Interviewer: The target is a MarR family transcriptional regulator: MFKIKRIYEKPDEDDGLRVLIDHLWPRGLKKEDAKIDHWMKEIAPSDNLRKWFGHKEEHWQEFKSRYKKELKDKNELLKQLIDLGKNRKVTLLYAAKDEERNNAQVLLEILKKK

The starting design is a 94-residue minibinder: DKELEEYYKKRLREIRRRQRIVDRLIIKLYSKGASPENKRIIKILNIINKKLYNQLASLKKEFKKFKKREKKKGGGGKKDKKDAKKDAKKDAAQ

Predicted starting complex, target first:
């Protein structure tokens, strides 16, 4: 079972396993305060894709397409998340302010289809 | 009733603590690569995690029932004490 949550929101014991899926560490947040169980930065969008997207709304559809393409090459990481999610709740954490157009939304969509 | 509430809270914390330990081991083994031995250990750890998840879900249901009965006792129901003690004793027997 998967959900997404902005990492700056208060941790909840019902978050289950807390996995950060961004490539960069969240600005202004100490590791002791983040309460993350795992930082899976290898599943994040490539640096080139992240910088090109820049959270620009006009780039969102292309970003989704390109990130989904990158994720096809990361089947082992996706399998790890799916296996974890079979046995407990997994909360995917992201830093972006835009809650509707971010990497976590794309990853969640893929995980829920499997 | 106050003692029963603390019992449920302690049990929930302990199950969650064990889950985190098992999860950290699984994650560590994933980072070490795909050796047959690591895959076998991960399979065993996933079985343990499934049991812990089921225990947590069951205990959360029991705790919700307990809290619901405690609110009704403020309104005057006495039957629910028996059910709450039964549920707590069942967990202690595991």
């Amino acid at each position: 079972m998967f959900k997404i949550k902005r990492i700056y929101e208060k941790p909840d014991e019902d978050d289950g396993l807390r996995v950060l899926i961004d490539h960069l560490w969240p600005r202004g947040l100490k590791k002791e305060d983040a309460k993350i169980d795992h930082w899976m930065k290898e599943i994040a969008p490539s640096d080139n894709l992240r910088k090109w997207f820049g959270h620009k709304e006009e780039h969102w559809q292309e970003f989704k397409s390109r990130y989904k393409k990158e994720l096809k090459d990361k089947n082992e990481l996706l399998k790890q998340l799916i296996d974890l999610g079979k046995n407990r709740k997994v909360t995917l954490l992201y830093a972006a302010k835009d809650e509707e157009r971010n990497n976590a939304q794309v990853l969640l969509e893929i995980l829920k289809k499997k | 009733d106050k003692e029963l509430e603390e019992y449920y809270k302690k049990r929930l914390r302990e199950i969650r603590r064990r889950q985190r330990i098992v999860d950290r081991l699984i994650i560590k083994l994933y980072s070490k690569g795909a050796s047959p031995e690591n895959k076998r250990i991960i399979k065993i750890l996933n079985i343990i995690n499934k049991k812990l998840y089921n225990q947590l879900a069951s205990l959360k249901k029991e705790f919700k029932k307990f809290k619901k009965r405690e609110k009704k006792k403020g309104g005057g129901g006495k039957k629910d004490k028996k059910d709450a003690k039964k549920d707590a004793k069942k967990d202690a027997a595991q």

Where do they meet?

Designer: The binder's first two helices face a site where target Leu17, His38 and Leu84 offer packing surface. Around them lie the target's acidic Glu13, Asp14, Asp37 and Asp83, polar Gln80 and Asn87, and basic Arg88. Every structure and binding outcome here is computed rather than measured.

Interviewer: With the starting design as the reference, what do the binder edits R16Y and I47K do?

Designer: Arg16, in the first helix, forms salt bridges with target Glu13 and Asp14; Ile47, in the second, has no lasting target contact. Predicted affinity holds level, so neither edit is kept. Tyr16 still rests against target Glu13, suggesting that packing can suffice here without the charge.

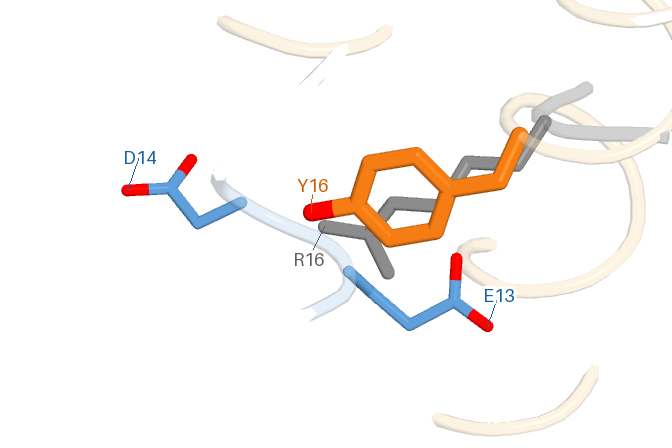
R16Y beside target Glu13 and Asp14, with the old side chain gray, the new one orange and target residues blue. Throughout, dashed lines are the polar contacts of just the one model drawn; the discussion ignores those that don't recur across predictions.

Interviewer: What about K86N?

Designer: Lys86, in the third helix, has no steady partner on the target. Predicted affinity is essentially unchanged, probably because asparagine finds none either.

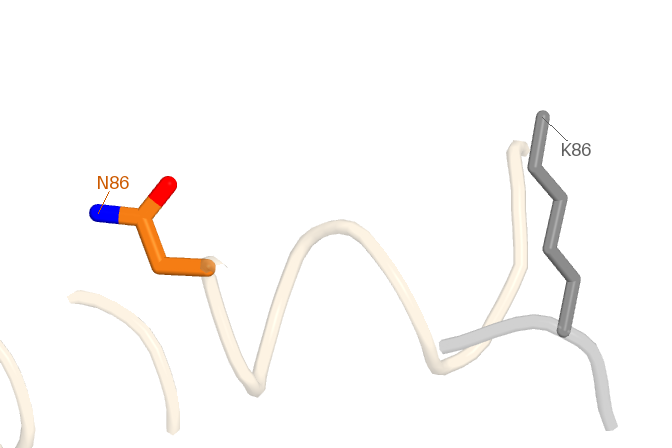
K86N, with the old binder laid onto the new pose and no target residue nearby.

Interviewer: And K71R?

Designer: Lys71, in the second helix, also lies outside the interface. The mutant matches the reference in predicted affinity. Arg71 stays unengaged, though binder Asn46 gains a hydrogen bond to target Asn87.

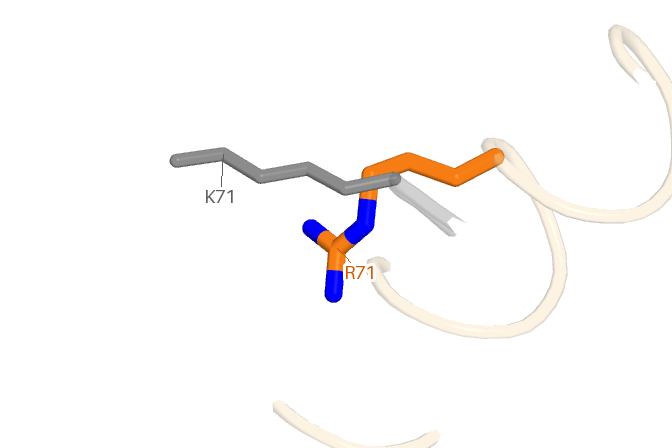
K71R, with no target residue close enough to draw.

Interviewer: What happens with D23A and Y53S together?

Designer: Asp23, in the first helix, touches target Leu17 and pairs with target Arg88; Tyr53, in the second, lies against target Asn87. Predicted affinity rises, and this mutant becomes the reference. Ala23 keeps the leucine contact, Ser53 hydrogen-bonds to the backbone of target Asn87, and binder Ile26 now meets target Leu84. Smaller side chains may let the helices settle better, but neither edit can take sole credit.

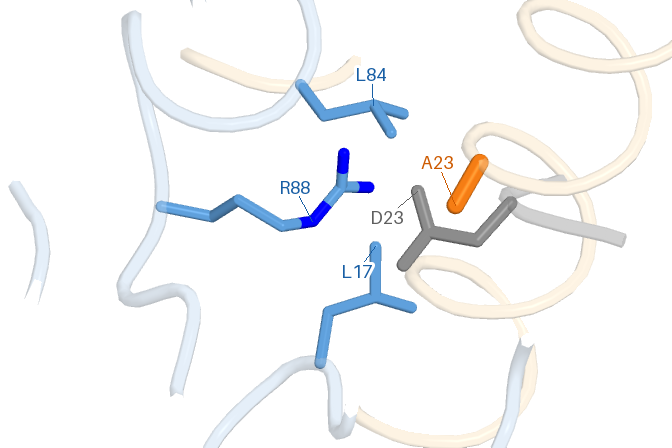
D23A among target Leu17, Leu84 and Arg88.

Interviewer: How about Y30M with G76K?

Designer: Tyr30, in the first helix, lies against target Lys79, Gln80 and Asp83, hydrogen-bonding to that aspartate and the lysine's backbone. Gly76 is a loop residue without steady target contacts. Predicted affinity falls sharply, and no reliable complex emerges. Losing the tyrosine's ring and hydroxyl is the likelier cause.

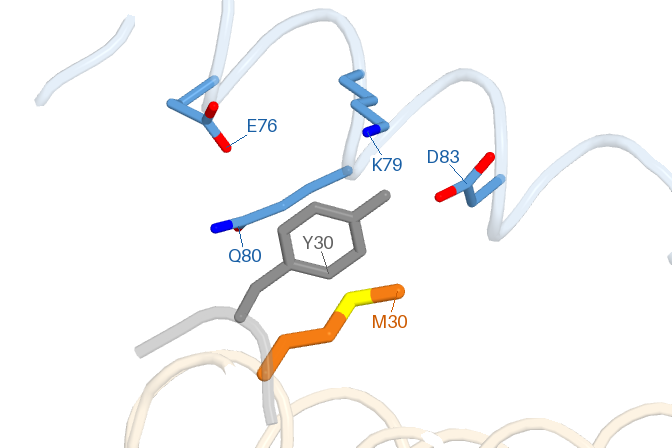
Y30M with target Glu76, Lys79, Gln80 and Asp83.

Interviewer: And I26T with A34I?

Designer: Ile26 contacts target Leu84, while Ala34, in a loop, grazes target Glu76. The pair raises predicted affinity and joins the reference. Both new residues keep those contacts. Binder Arg20 gains a hydrogen bond to the backbone of target Gly16, and binder Tyr30 reaches target Leu84, so the benefit may come from a subtle repositioning.

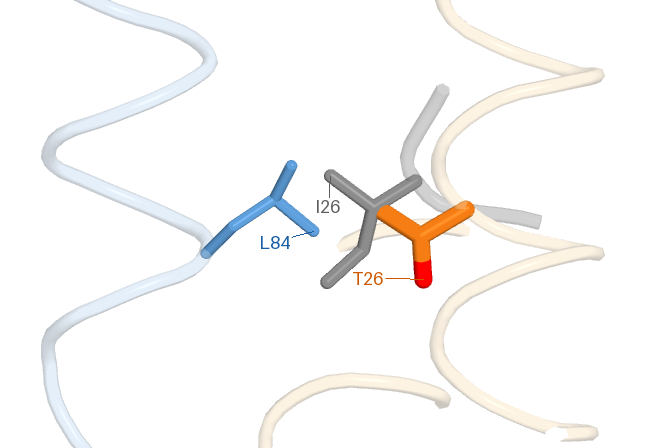
I26T beside target Leu84.

Interviewer: What does Q19D do?

Designer: Gln19, in the first helix, only brushes target Asn87 and Arg88. Predicted affinity rises, making this the new reference. Asp19 forms a salt bridge with target Arg88, a charge pairing that glutamine cannot offer and the probable source of the gain.

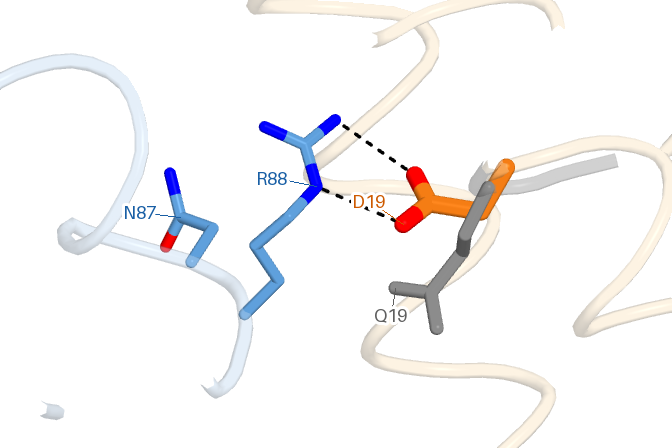
Q19D near target Asn87 and Arg88.

Interviewer: And R13Q, earlier in that helix?

Designer: Arg13 has only a glancing contact with target Glu13. There is no real change in predicted affinity, and the reference stands. Gln13 loses that contact, which apparently contributes little.

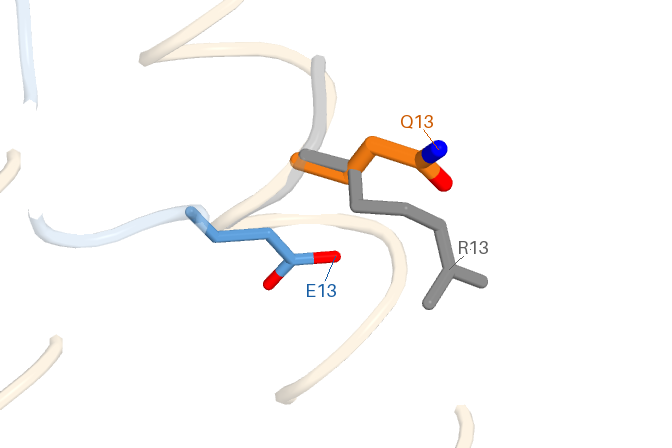
R13Q near target Glu13.

Interviewer: What about R16H with I27L?

Designer: Arg16 pairs with target Glu13 and Asp14, and Ile27, in the first helix, nestles against target His38 and Leu84. Predicted affinity falls steeply. With no dependable model of the complex, this mutant alone cannot show which edit is responsible.

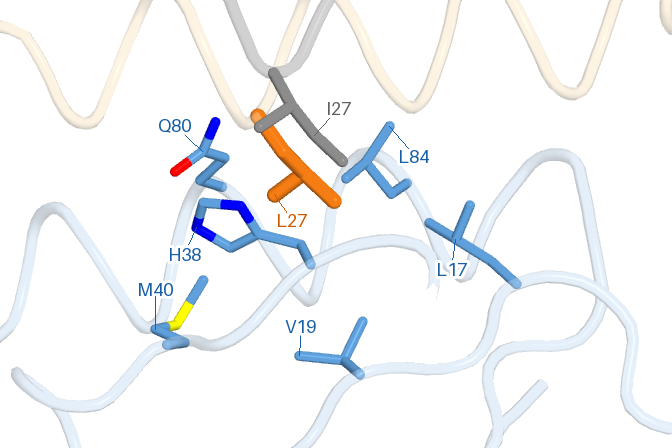
I27L among target Leu17, Val19, His38, Met40, Gln80 and Leu84.

Interviewer: Suppose I27L comes with A23G instead?

Designer: Ala23 rests on target Leu17, a helical turn from binder Ile27. Predicted affinity stays about even, and the reference is retained. Leu27 preserves the packing against target His38 and Leu84, while Gly23 just skims the surface. Leucine is tolerated here, which points toward R16H, or its combination with I27L, in the previous fall.

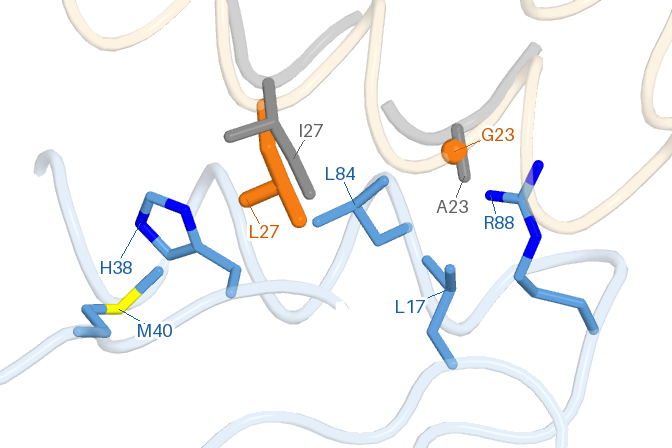
I27L and A23G with target Leu17, His38, Met40, Leu84 and Arg88.

Interviewer: How do S53F and K60Q fare?

Designer: Ser53 bonds to the backbone of target Asn87, and Lys60, further along the second helix, pairs with target Asp14. Predicted affinity hardly moves, so neither is adopted. Phe53 lies against target Met1 and Asn87, while Gln60 loses contact. New packing may offset the lost polar interactions, or those may matter little.

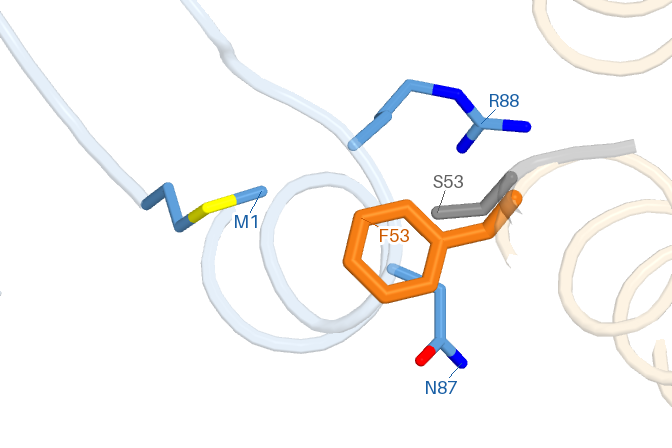
S53F with target Met1, Asn87 and Arg88.

Interviewer: And A23Y alone?

Designer: Ala23 puts its methyl group against target Leu17. The edit brings a large fall in predicted affinity and leaves the binder's placement uncertain. An aromatic ring is probably too bulky for this spot.

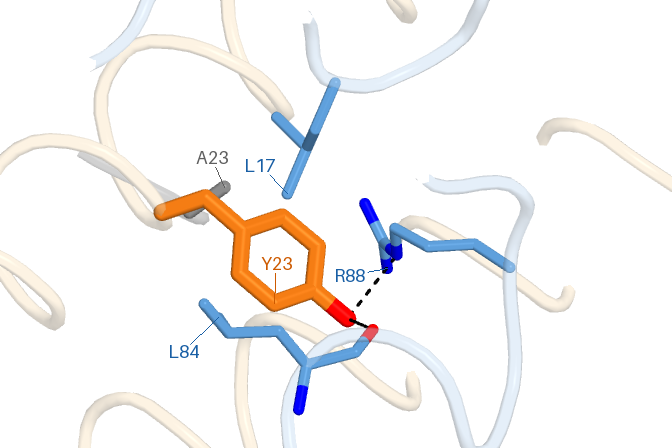
A23Y among target Leu17, Leu84 and Arg88.

Interviewer: What about S53R?

Designer: Ser53 touches target Asn87 and bonds to its backbone. Predicted affinity drops far below the reference, with no trustworthy bound structure. Since tyrosine and phenylalanine can both occupy this position, positive charge near target Arg88 and Lys89 is a likelier problem than size.

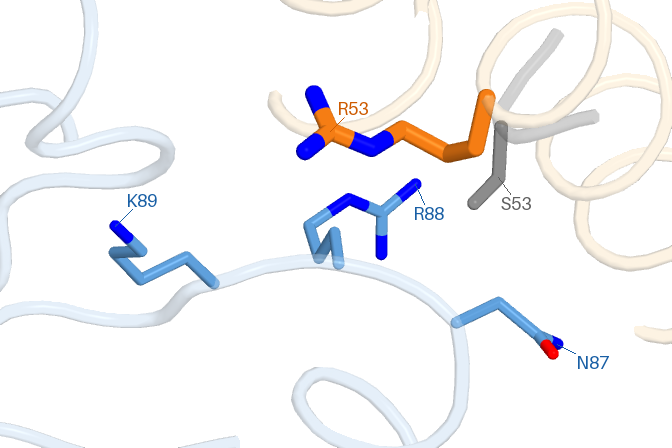
S53R near target Asn87, Arg88 and Lys89.

Interviewer: And I27A?

Designer: Ile27 sits against target His38 and Leu84. Predicted affinity falls heavily, and the binder has no convincing placement. Alanine presumably cannot fill the space that isoleucine or leucine covers.

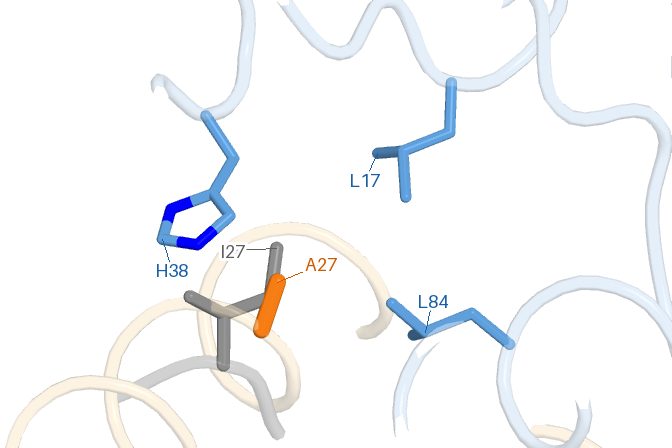
I27A with target Leu17, His38 and Leu84.

Interviewer: What comes of A23D with N49Q?

Designer: Ala23 contacts target Leu17. Asn49, in the second helix, touches target Asn87 and Arg88 and hydrogen-bonds to the former's backbone. The loss in predicted affinity is large, with no reliable contacts to inspect. The restored aspartate might repel binder Asp19, or the longer glutamine might spoil the backbone bond.

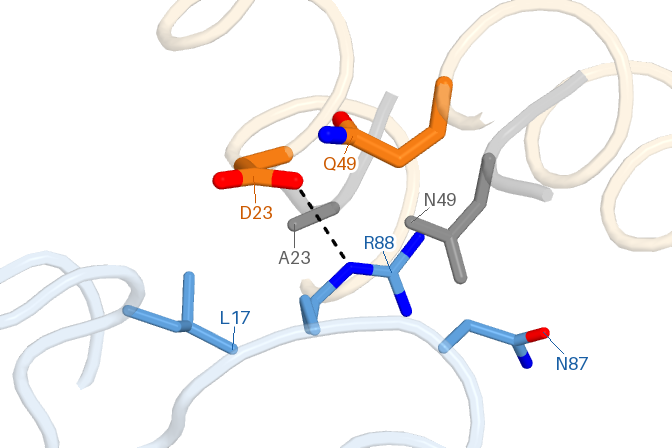
A23D and N49Q with target Leu17, Asn87 and Arg88.

Interviewer: And Y30E with N46F?

Designer: Tyr30 and the second helix's Asn46 both hydrogen-bond to target Asp83, and the tyrosine also covers target Gln80 and Leu84. Predicted affinity plunges, leaving the binding arrangement unresolved. The pair removes both hydrogen-bond donors and puts an acid near an acid, either of which could explain it.

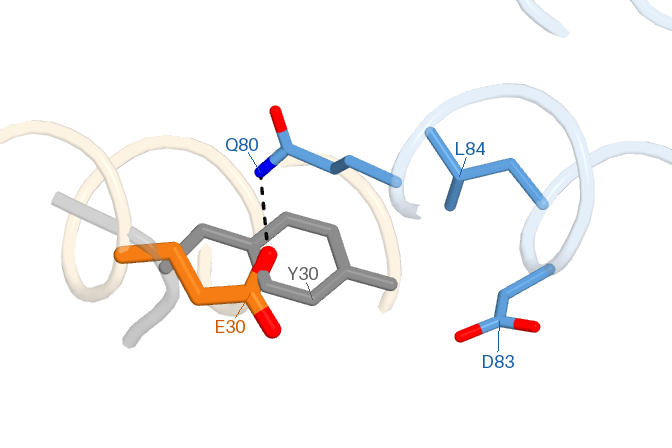
Y30E near target Gln80, Asp83 and Leu84.

Interviewer: What about A23N with K50R?

Designer: Ala23 meets target Leu17, and Lys50, in the second helix, leans on target Asn87. Predicted affinity falls a long way. Asn23 and Arg50 hydrogen-bond to target Arg88 and Asn87 respectively, but binder Asp19 loses its salt bridge, binder Arg20 its bond to target Gly16, and binder Thr26 its contact with target Leu84. The new bonds seem to displace more useful interactions.

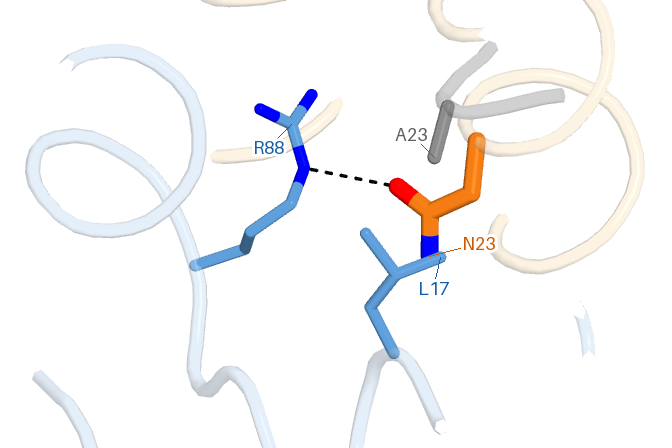
A23N beside target Leu17 and Arg88.

Interviewer: And R16E combined with S53R?

Designer: Arg16 bridges to target Glu13 and Asp14, while Ser53 bonds to target Asn87. This mutant has far lower predicted affinity and no credible docked structure. S53R does that alone, so the glutamate's effect is unknown, though repulsion from the target's acids is plausible.

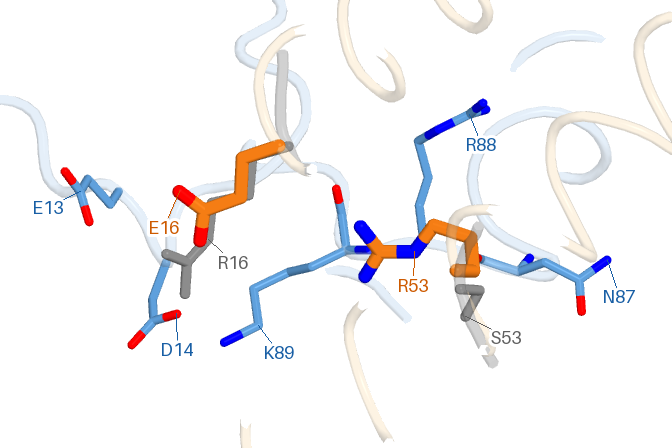
S53R and R16E laid onto the earlier design's pose, with target Glu13, Asp14, Asn87, Arg88 and Lys89.

Interviewer: How about R16M with R24I?

Designer: Both first-helix arginines form salt bridges, Arg16 with target Glu13 and Asp14, and Arg24 with target Asp37. Predicted affinity falls sharply, and the complex cannot be modelled with confidence. Removing charge pairs at both acidic patches may be too costly, though the edits' effects cannot be separated.

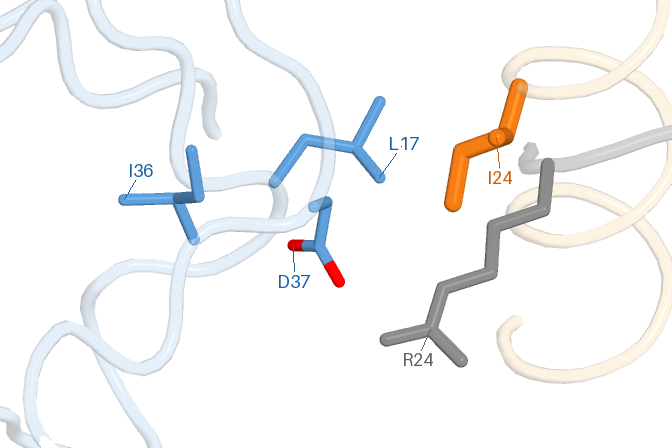
R24I near target Leu17, Ile36 and Asp37.

Interviewer: Which design comes out best overall?

Designer: The reference carrying Q19D, D23A, I26T, A34I and Y53S, whose predicted affinity is far above the start and whose interface is confidently modelled: DKELEEYYKKRLREIRRRDRIVARLTIKLYSKGISPENKRIIKILNIINKKLSNQLASLKKEFKKFKKREKKKGGGGKKDKKDAKKDAKKDAAQ

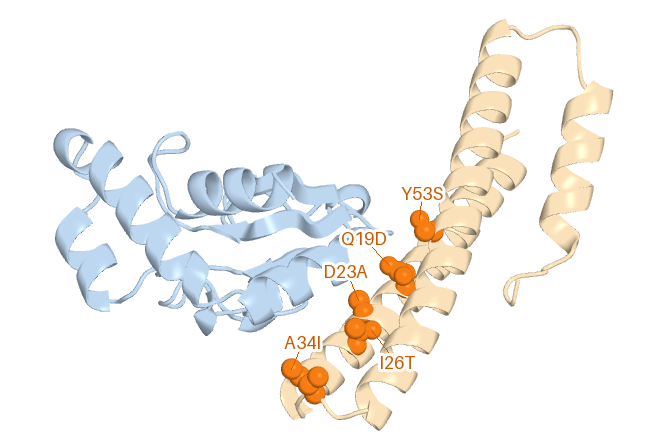
The final complex, with the target pale blue, the binder pale orange and side chains that differ from the start as orange spheres.

Interviewer: What does this target want from a binder?

Designer: The predictions favor a first helix fitted closely against target Leu17, His38 and Leu84. That means a tiny residue at binder position 23, threonine at 26, a large aliphatic side chain at 27, and tyrosine at 30, which also bonds to target Asp83.

Around that center they favor complementary charge: binder Asp19 for target Arg88, binder Arg20 and Arg24 for target Asp37, and binder Arg16 for target Glu13 and Asp14, although tyrosine is tolerated at 16. On the second helix, Asn46 bonds to target Asp83, while Asn49 and Ser53 hold the backbone of target Asn87.

They argue most directly against bulk at 23, a small side chain at 27 and arginine at 53. Paired edits also caution against polar residues at 23, replacing Tyr30, and removing Arg16 and Arg24 together.